# Shaping a minibinder against a Thalassobaculum PAS domain

A tyrosine stands out on one strand of this target, offering a ring to pack against and a hydroxyl for hydrogen bonds. Leucines and a methionine lie nearby, with charged residues around them. The target is a PAS domain-containing protein from Thalassobaculum, possibly just one domain of it, and the binder is a helical miniprotein of 69 residues. Every structure and binding effect here is predicted by computer, not measured.

Target sequence: MTLGFGGSGEERWALAGPEWFDDLRRYWDDQRAGADLPDADELFLADLCEIMPSLLLAYLDPLRGSYRIEYAGAITRALLGGDLLGLYPEWAEPGTTLSWIGAGYAGAGRLIPPGIVQIRHGDLMATHLPYRNAMGKVGLILTALAQRPAPLADGRGATVLPFPGRRGRDKKG

Starting binder: MERERLIRFLKLFLAVFPPEDREFLKGMDVEKVEELAERLIRIADEGDPDAFEAFLEELKEEWERERRR

Predicted complex (target, then binder):
């Protein structure tokens, strides 16, 4: 069987996003250590410091039953167009880029079983990593957001965000 | 800016401290917590792991000094 494909790095990006999303998913998978979800209390953002500008954090607001953005990095603010703090993307006006983030929260936080949701919107890709709270629900969603780089020579158009390892998380002082 | 949000953000960087060592955070006045969290947000916008590590070490050293008093 011969598989048809476009044969370019741009086509692969459209299917999988940037390579560092794979590193982030591996980080999440290591944190859960075989459980269905990693524990939000074990998330250690200093391990992710180099990609913090590309992150969003949202916490479940139990009174409203929806995820509220509590942190938005500088790159995510630029890509989504403004101040995001305190917003509920699931309530954003349909058709907006923020409502697309809300669709990711609906998947990562509400589908059974919960799990990583990666979705594309034009030249944007988001990967949503759910974390469990003390009640066993998805209480926190960590999102990484990336934009497709402009075409350049091999490998040079991508945002280079090093994510090779952990920085001191497992060695408490 | 919401203090509860800033405190939650700060705690995500302080997970290296054992729970008993985190008690010093409960003793900080609110204005100090806001200052630390805002500093962390600015450091986070730079994406600089050395700046993160230096900030965490500064807090750890300050905590160790307070414990010994």
């Amino acid at each position: 069987m011969t598989l048809g494909f476009g044969g370019s790095g741009e086509e692969r990006w459209a299917l999988a996003g940037p390579e560092w999303f794979d590193d982030l998913r591996r980080y999440w998978d290591d944190q859960r250590a075989g459980a269905d979800l990693p524990d939000a209390d074990e998330l250690f953002l200093a391990d992710l410091c180099e990609i913090m500008p590309s992150l969003l954090l949202a916490y479940l607001d139990p009174l409203r039953g929806s995820y509220r953005i509590e942190y938005a990095g500088a790159i995510t603010r630029a890509l989504l167009g403004g101040d995001l703090l305190g917003l509920y993307p699931e309530w954003a006006e349909p058709g907006t880029t923020l409502s697309w983030i809300g669709a990711g929260y609906a998947g990562a936080g509400r589908l059974i079983p919960p799990g990583i949701v990666q979705i594309r919107h034009g030249d944007l890709m988001a990967t949503h990593l759910p974390y469990r709270n003390a009640m066993g629900k998805v209480g926190l969603i960590l999102t990484a957001l990336a934009q497709r780089p402009a075409p350049l020579a091999d490998g040079r158009g991508a945002t280079v965000l090093p994510f090779p390892g952990r920085r001191g998380r497992d060695k408490k002082g | 800016m919401e203090r509860e949000r800033l405190i939650r953000f700060l705690k995500l960087f302080l997970a290296v401290f054992p729970p008993e060592d985190r008690e010093f955070l409960k003793g900080m006045d609110v204005e100090k917590v806001e200052e630390l969290a805002e500093r962390l947000i600015r450091i986070a916008d730079e994406g600089d792991p050395d700046a993160f590590e230096a900030f965490l070490e500064e807090l750890k050293e300050e905590w160790e000094r307070e414990r010994r008093r």

At the outset, the binder's first helix lays F9, L12 and F13 against target L45. Its third helix brings A44 to target M52 and Y71, and D45 to target R77, while its fourth meets target C49. Each round alters the current lead, the best design so far, and is compared with it. Target residues are always marked as such, and all others are the binder's.

## Round 1: R5E/V16G/F17K

What does R5E/V16G/F17K do to the starting design? It makes binding less likely, by the model. E5 gains a salt bridge to target R68 and still rests against target E70, but G16 gives up valine's contact with target F44. Position 17 makes no lasting contact either way. The lost packing may outweigh the new charge pair, though no change is tested alone.

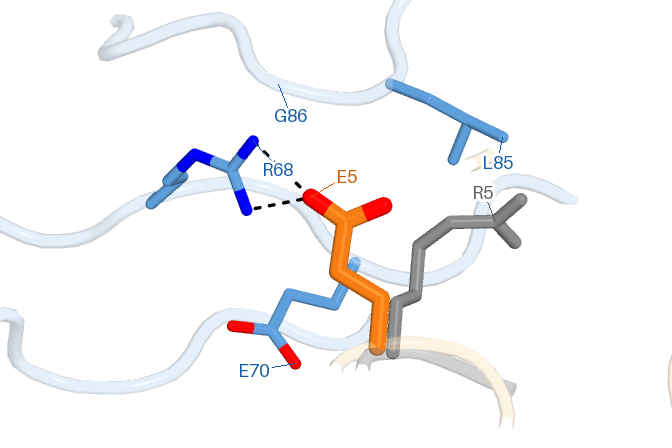
R5E near target R68, E70 and L85, with the old side chain gray, the new one orange and target residues blue. Here and below, any dashes link polar atoms that lie close in one sampled model; the text counts only contacts that most of the models share.

## Round 2: R5E/A44V

How does R5E/A44V fare? The model again finds binding less likely. V44 meets target M52 and Y71 as alanine does, while E5 has no stable partner. F9 also leaves target L45, D45 stops packing against target A74, and P49 leaves target C49, suggesting a looser fit overall.

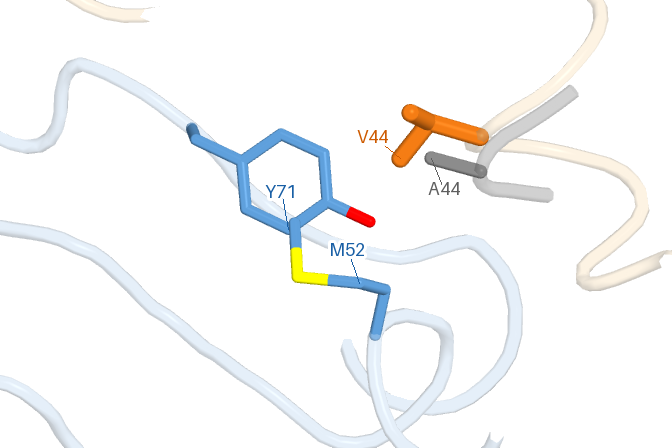
A44V beside target M52 and Y71.

## Round 3: A15G/P49R

What about A15G/P49R? The predicted chance of binding hardly moves. R49 keeps proline's contacts with target C49 and E50 and drops target R167, adding a salt bridge to target E50 and a hydrogen bond to the backbone of target A46. Meanwhile G15 only grazes target F44, L56 leaves it, and F9 leaves target L45. Gains and losses may cancel.

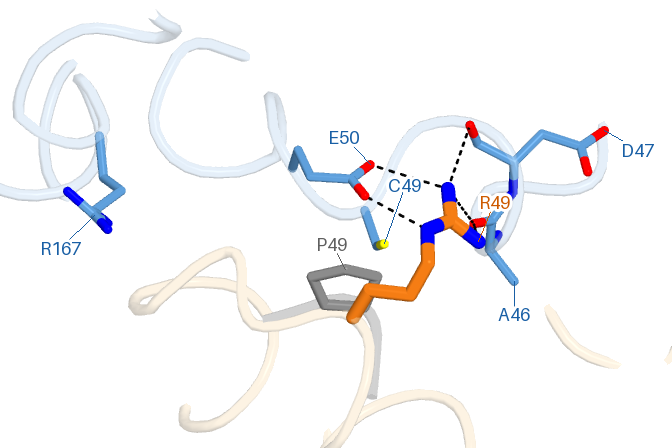
P49R among target A46, C49, E50 and R167.

## Round 4: P49R/F52L

And if the pair is P49R/F52L? This design is more likely to bind, by the model, and becomes the current lead. R49 makes the same contacts as in round 3. L52 packs against target A46 and C49, where phenylalanine touches target C49 and M52. The smaller side chain may sit more comfortably beside that target helix, even though F9 and L56 lose the same contacts as before.

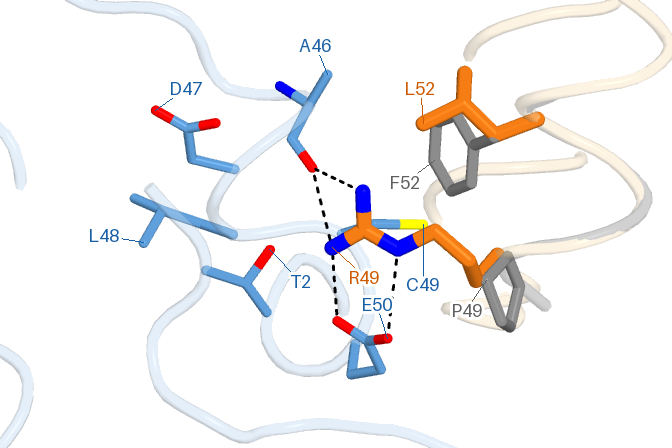
P49R and F52L near target A46, C49 and E50, with the old binder laid onto the new pose.

## Round 5: R5E/A44V

What does R5E/A44V do on this new background? Now the model rates binding more likely, and both changes are kept. E5 trades arginine's hydrogen bond to the backbone of target E70 for a salt bridge with target R68, despite the like charge of target E70 nearby. V44 stays against target M52 and Y71, and D45 gains a hydrogen bond to that tyrosine. The same pair loses in round 2, so its value depends on the rest of the binder.

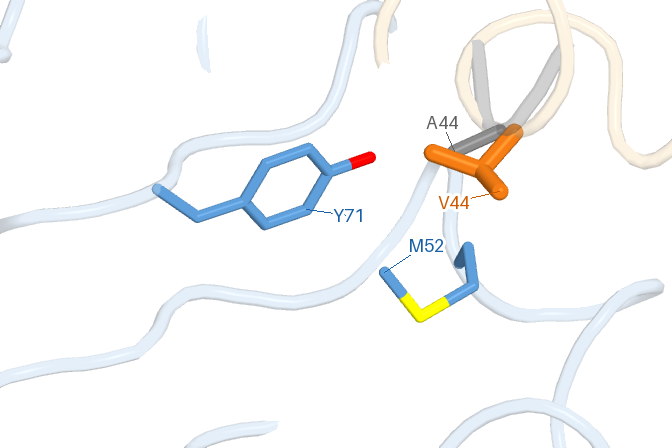
A44V with target M52 and Y71.

## Round 6: A15G/V16G/F17K

Does A15G/V16G/F17K in the loop matter? By the model, binding is about as likely as before, so the lead stands. G15 loses most of alanine's contact with target F44. Positions 16 and 17 have no firm hold on the target before or after, which may leave little to lose.

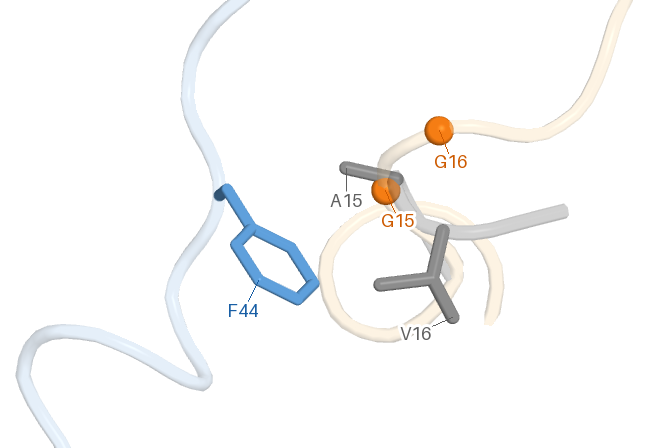
A15G and V16G near target F44.

## Round 7: L12K/F17K

What comes of L12K/F17K? The modelled odds of binding stay level, and neither change is kept. K12 preserves leucine's packing against target L43 and L45 and its backbone hydrogen bond to target L45, and also bonds to the backbone of target A40. Lysine's long carbon chain can plausibly stand in for leucine while its tip finds a polar partner. Position 17 stays off the target.

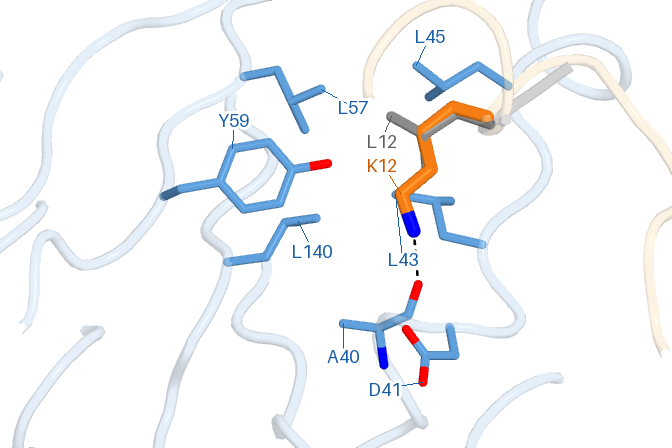
L12K among target A40, L43 and L45.

## Round 8: K11L/L12K

Is K11L/L12K any different? It too leaves predicted binding essentially unchanged. K12 again bonds to the backbones of target A40 and L45 and packs against the latter, but loses target L43. Neither lysine nor leucine at 11 engages the target.

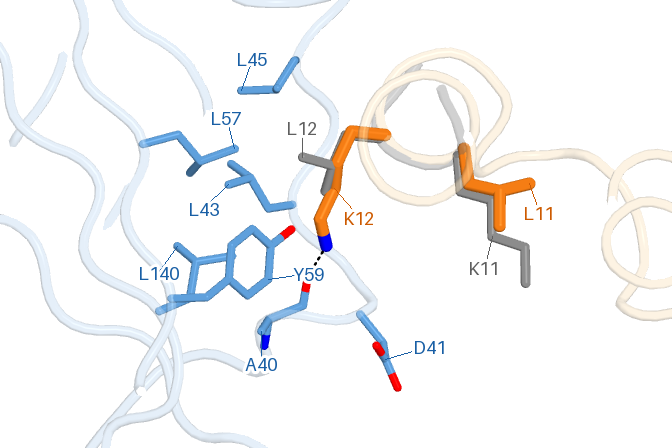
L12K and K11L, with target A40, L43 and L45.

## Round 9: F9R/L12F

Where does F9R/L12F take the design? It becomes less likely to bind, by the model. R9 abandons target Y71 and merely brushes target L85. F12 reaches target L45, L57 and Y71 but loses the backbone bond to target L45, and D45 loses its bond to target Y71. A ring at 12 apparently cannot make up for these losses.

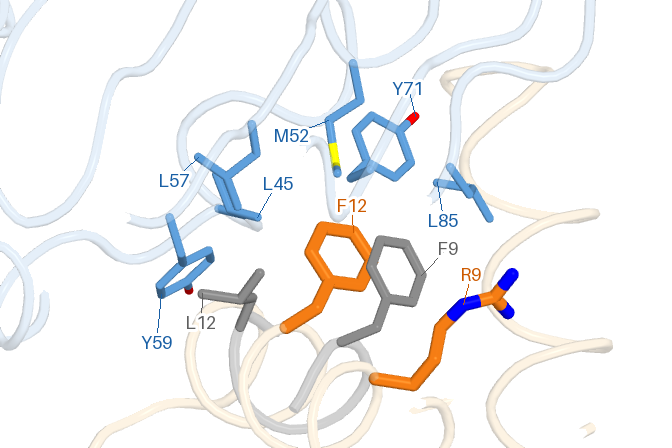
L12F and F9R near target L45, L57, Y71 and L85, with the old binder laid onto the new pose.

## Round 10: F9I/R22N/D45L

How about F9I/R22N/D45L? Predicted binding becomes far less likely, and the binder cannot be placed reliably. In the current lead, D45 bonds to target Y71, the backbone of target A74 and target R77, and a leucine side chain can form none of these bonds. F9I also removes a ring from target Y71, while R22 has no regular contact to lose. The aspartate is a natural suspect, but it is not isolated.

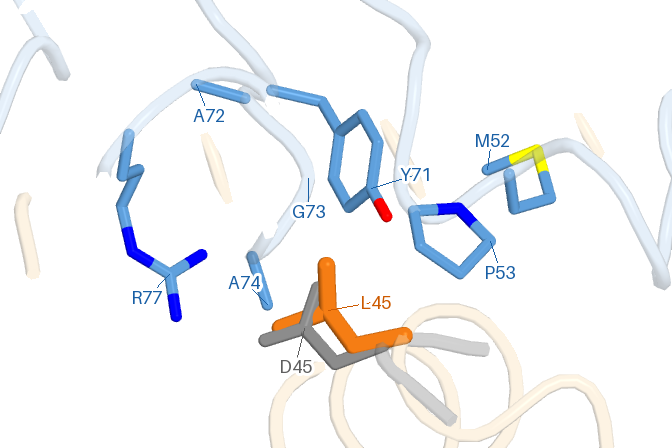
D45L near target Y71, A74 and R77, with the variant laid onto the earlier design's pose.

## Round 11: K11L/L12K/V16G

What happens with K11L/L12K/V16G? The model judges it more likely to bind, and all three changes enter the lead. K12 makes its round 8 contacts, positions 11 and 16 stay clear of the target, and M1 gains target L85. Only V16G separates this design from round 8, so glycine helps here, although it brings no gain in the combinations of rounds 1 and 6. Its contacts do not explain why.

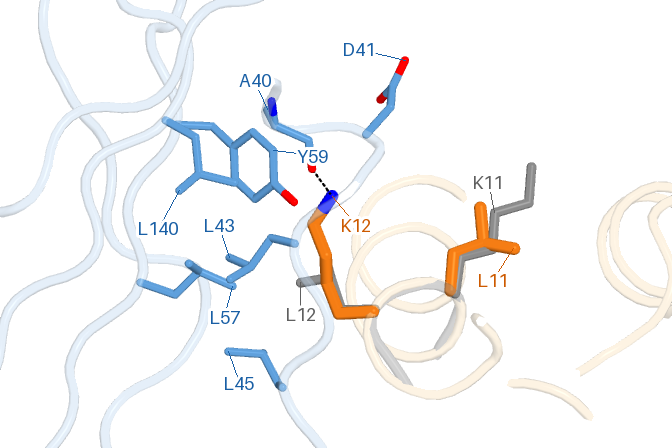
L12K and K11L beside target A40, L45 and L57.

## Round 12: E53N/L56F

Does E53N/L56F in the fourth helix shift anything? Binding is predicted to be about equally likely, so the lead is retained. F56 reaches target A46, which leucine does not, and position 53 stays out of contact. An extra contact need not mean an improvement.

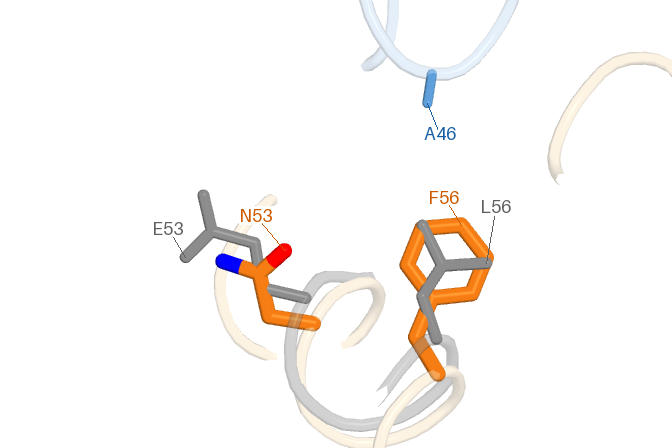
L56F and E53N, with target A46.

## Round 13: F13V/A15G

What is the effect of F13V/A15G? The modelled likelihood of binding falls. F13 spans target L45, A46 and M52, whereas V13 packs only against target L45, with a backbone bond to target A46. G15 withdraws almost entirely from target F44, and D45 loses its bond to target Y71. Since A15G appears in two neutral rounds, the missing ring is the likelier cause.

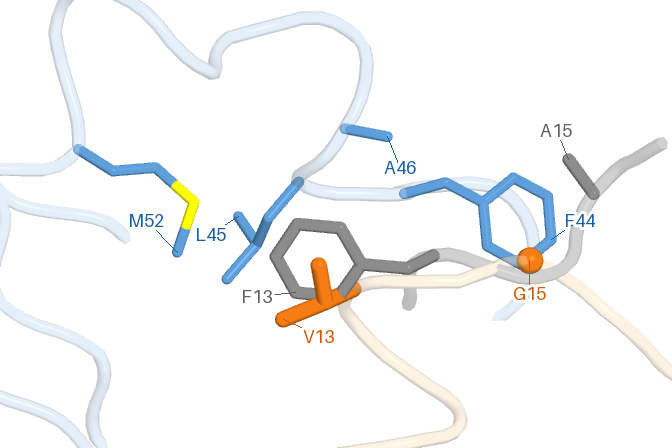
F13V and A15G near target F44, L45, A46 and M52.

## Round 14: L14P/R67M

How does the binder take L14P/R67M? It is far less likely to bind, by the model. Neither original residue has a lasting target contact, yet the binder shifts. P14 takes over the backbone bond to target L45 and packs against target L43, L45 and L57, while K12 moves to target Y59. M67 stays away. Proline probably reshapes the turn after the first helix, putting it out of register.

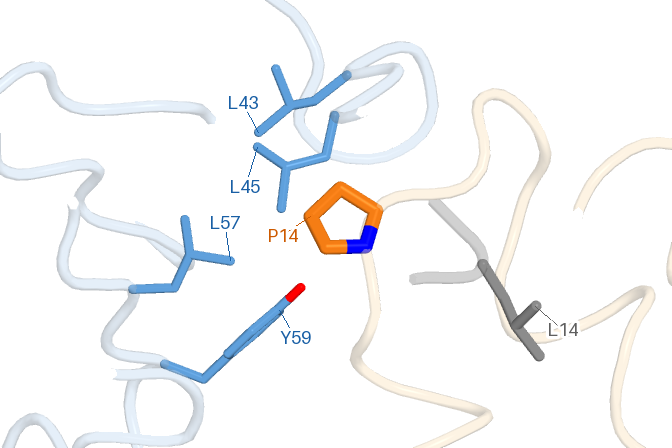
L14P near target L43, L45 and L57, with the old binder laid onto the new pose.

## Round 15: F13V/F17K

What should we expect from F13V/F17K? The model puts the chance of binding much lower. V13 touches target L45 and A46 but again misses target M52, and K17 just skims target A46. F9 also loses target M52, and D45 its bond to target Y71. Both valine variants suggest that position 13 needs the reach of a ring.

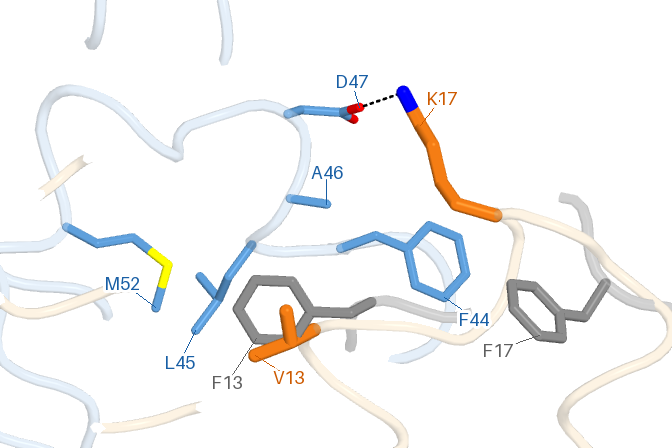
F13V and F17K near target L45, A46 and M52.

## Round 16: E5F/F9Y

And what of E5F/F9Y? Binding is much less likely in the prediction. F5 lies against target R68 and E70 but cannot form the salt bridge. Y9 keeps target Y71 and loses target L45 and M52, both of which F9 touches in the current lead. A hydroxyl may suit that greasy patch poorly, though either change could be responsible.

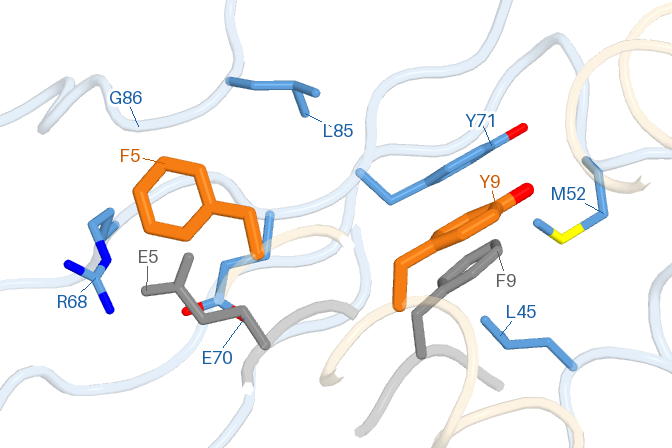
F9Y and E5F among target L45, M52, R68, E70 and Y71.

## Round 17: K12R/F13Y

How do the look-alike changes K12R/F13Y turn out? They sharply reduce the modelled chance of binding. R12 rests on target Y59, giving up lysine's bonds to the backbones of target A40 and L45. Y13 keeps target L45 and A46, but both it and F9 lose target M52. Similar chemistry seems not to guarantee a similar fit.

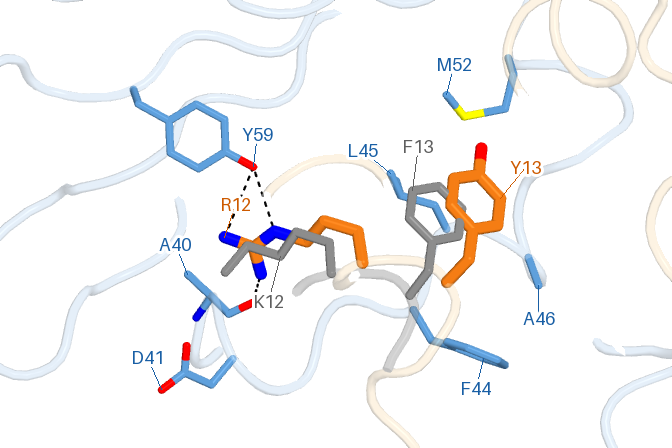
K12R and F13Y near target A40, L45, M52 and Y59.

## Round 18: R8H/G47W

What follows from R8H/G47W? By the model, binding is far less likely, and no trustworthy placement emerges. R8 packs against target Y59 and pairs with target E70, a job for which the shorter, mostly neutral histidine is poorly suited. G47 lies just within reach of target C49, E50 and P53, where tryptophan may not fit. Both explanations are inferences.

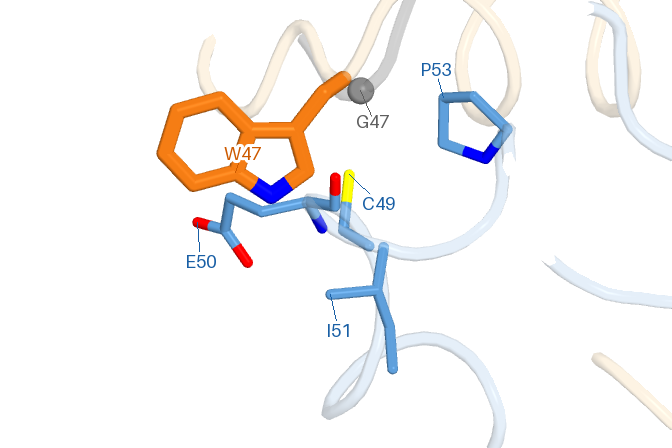
G47W near target C49, E50 and P53, with the variant laid onto the earlier design's pose.

## What this target wants

The best design is that of round 11, carrying R5E/K11L/L12K/V16G/A44V/P49R/F52L. By the model it is far more likely to bind than the start, and its interface is predicted with confidence.

Final binder: MEREELIRFLLKFLAGFPPEDREFLKGMDVEKVEELAERLIRIVDEGDRDALEAFLEELKEEWERERRR

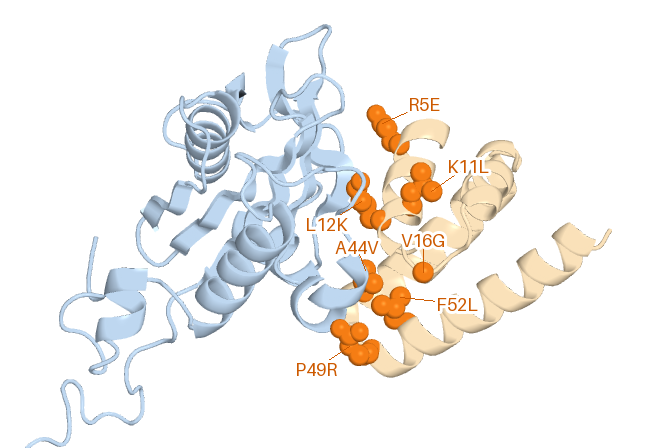
The final complex, with the target pale blue, the binder pale orange and side chains that differ from the start as orange spheres.

The predictions favor a hydrophobic center, with phenylalanines at binder positions 9 and 13 covering target L45 and M52. Compact nonpolar residues flank them: V44 against target M52 and Y71, and L52 against target A46 and C49. Position 12 suits leucine or lysine, both of which keep the backbone bond to target L45.

Around that center, the favored design matches charges: E5 with target R68, R8 with target E70, R49 with target E50, and D45 with target R77 and the hydroxyl of target Y71. The glutamate at 5 and the glycine at 16 appear in gains only on certain backgrounds.

The predictions argue against shrinking either phenylalanine or making it polar, and against phenylalanine or arginine at 12, proline at 14, bulk at 47, or removing the charges at 8 and 45. These changes are all tried alongside others, so each warning is an inference.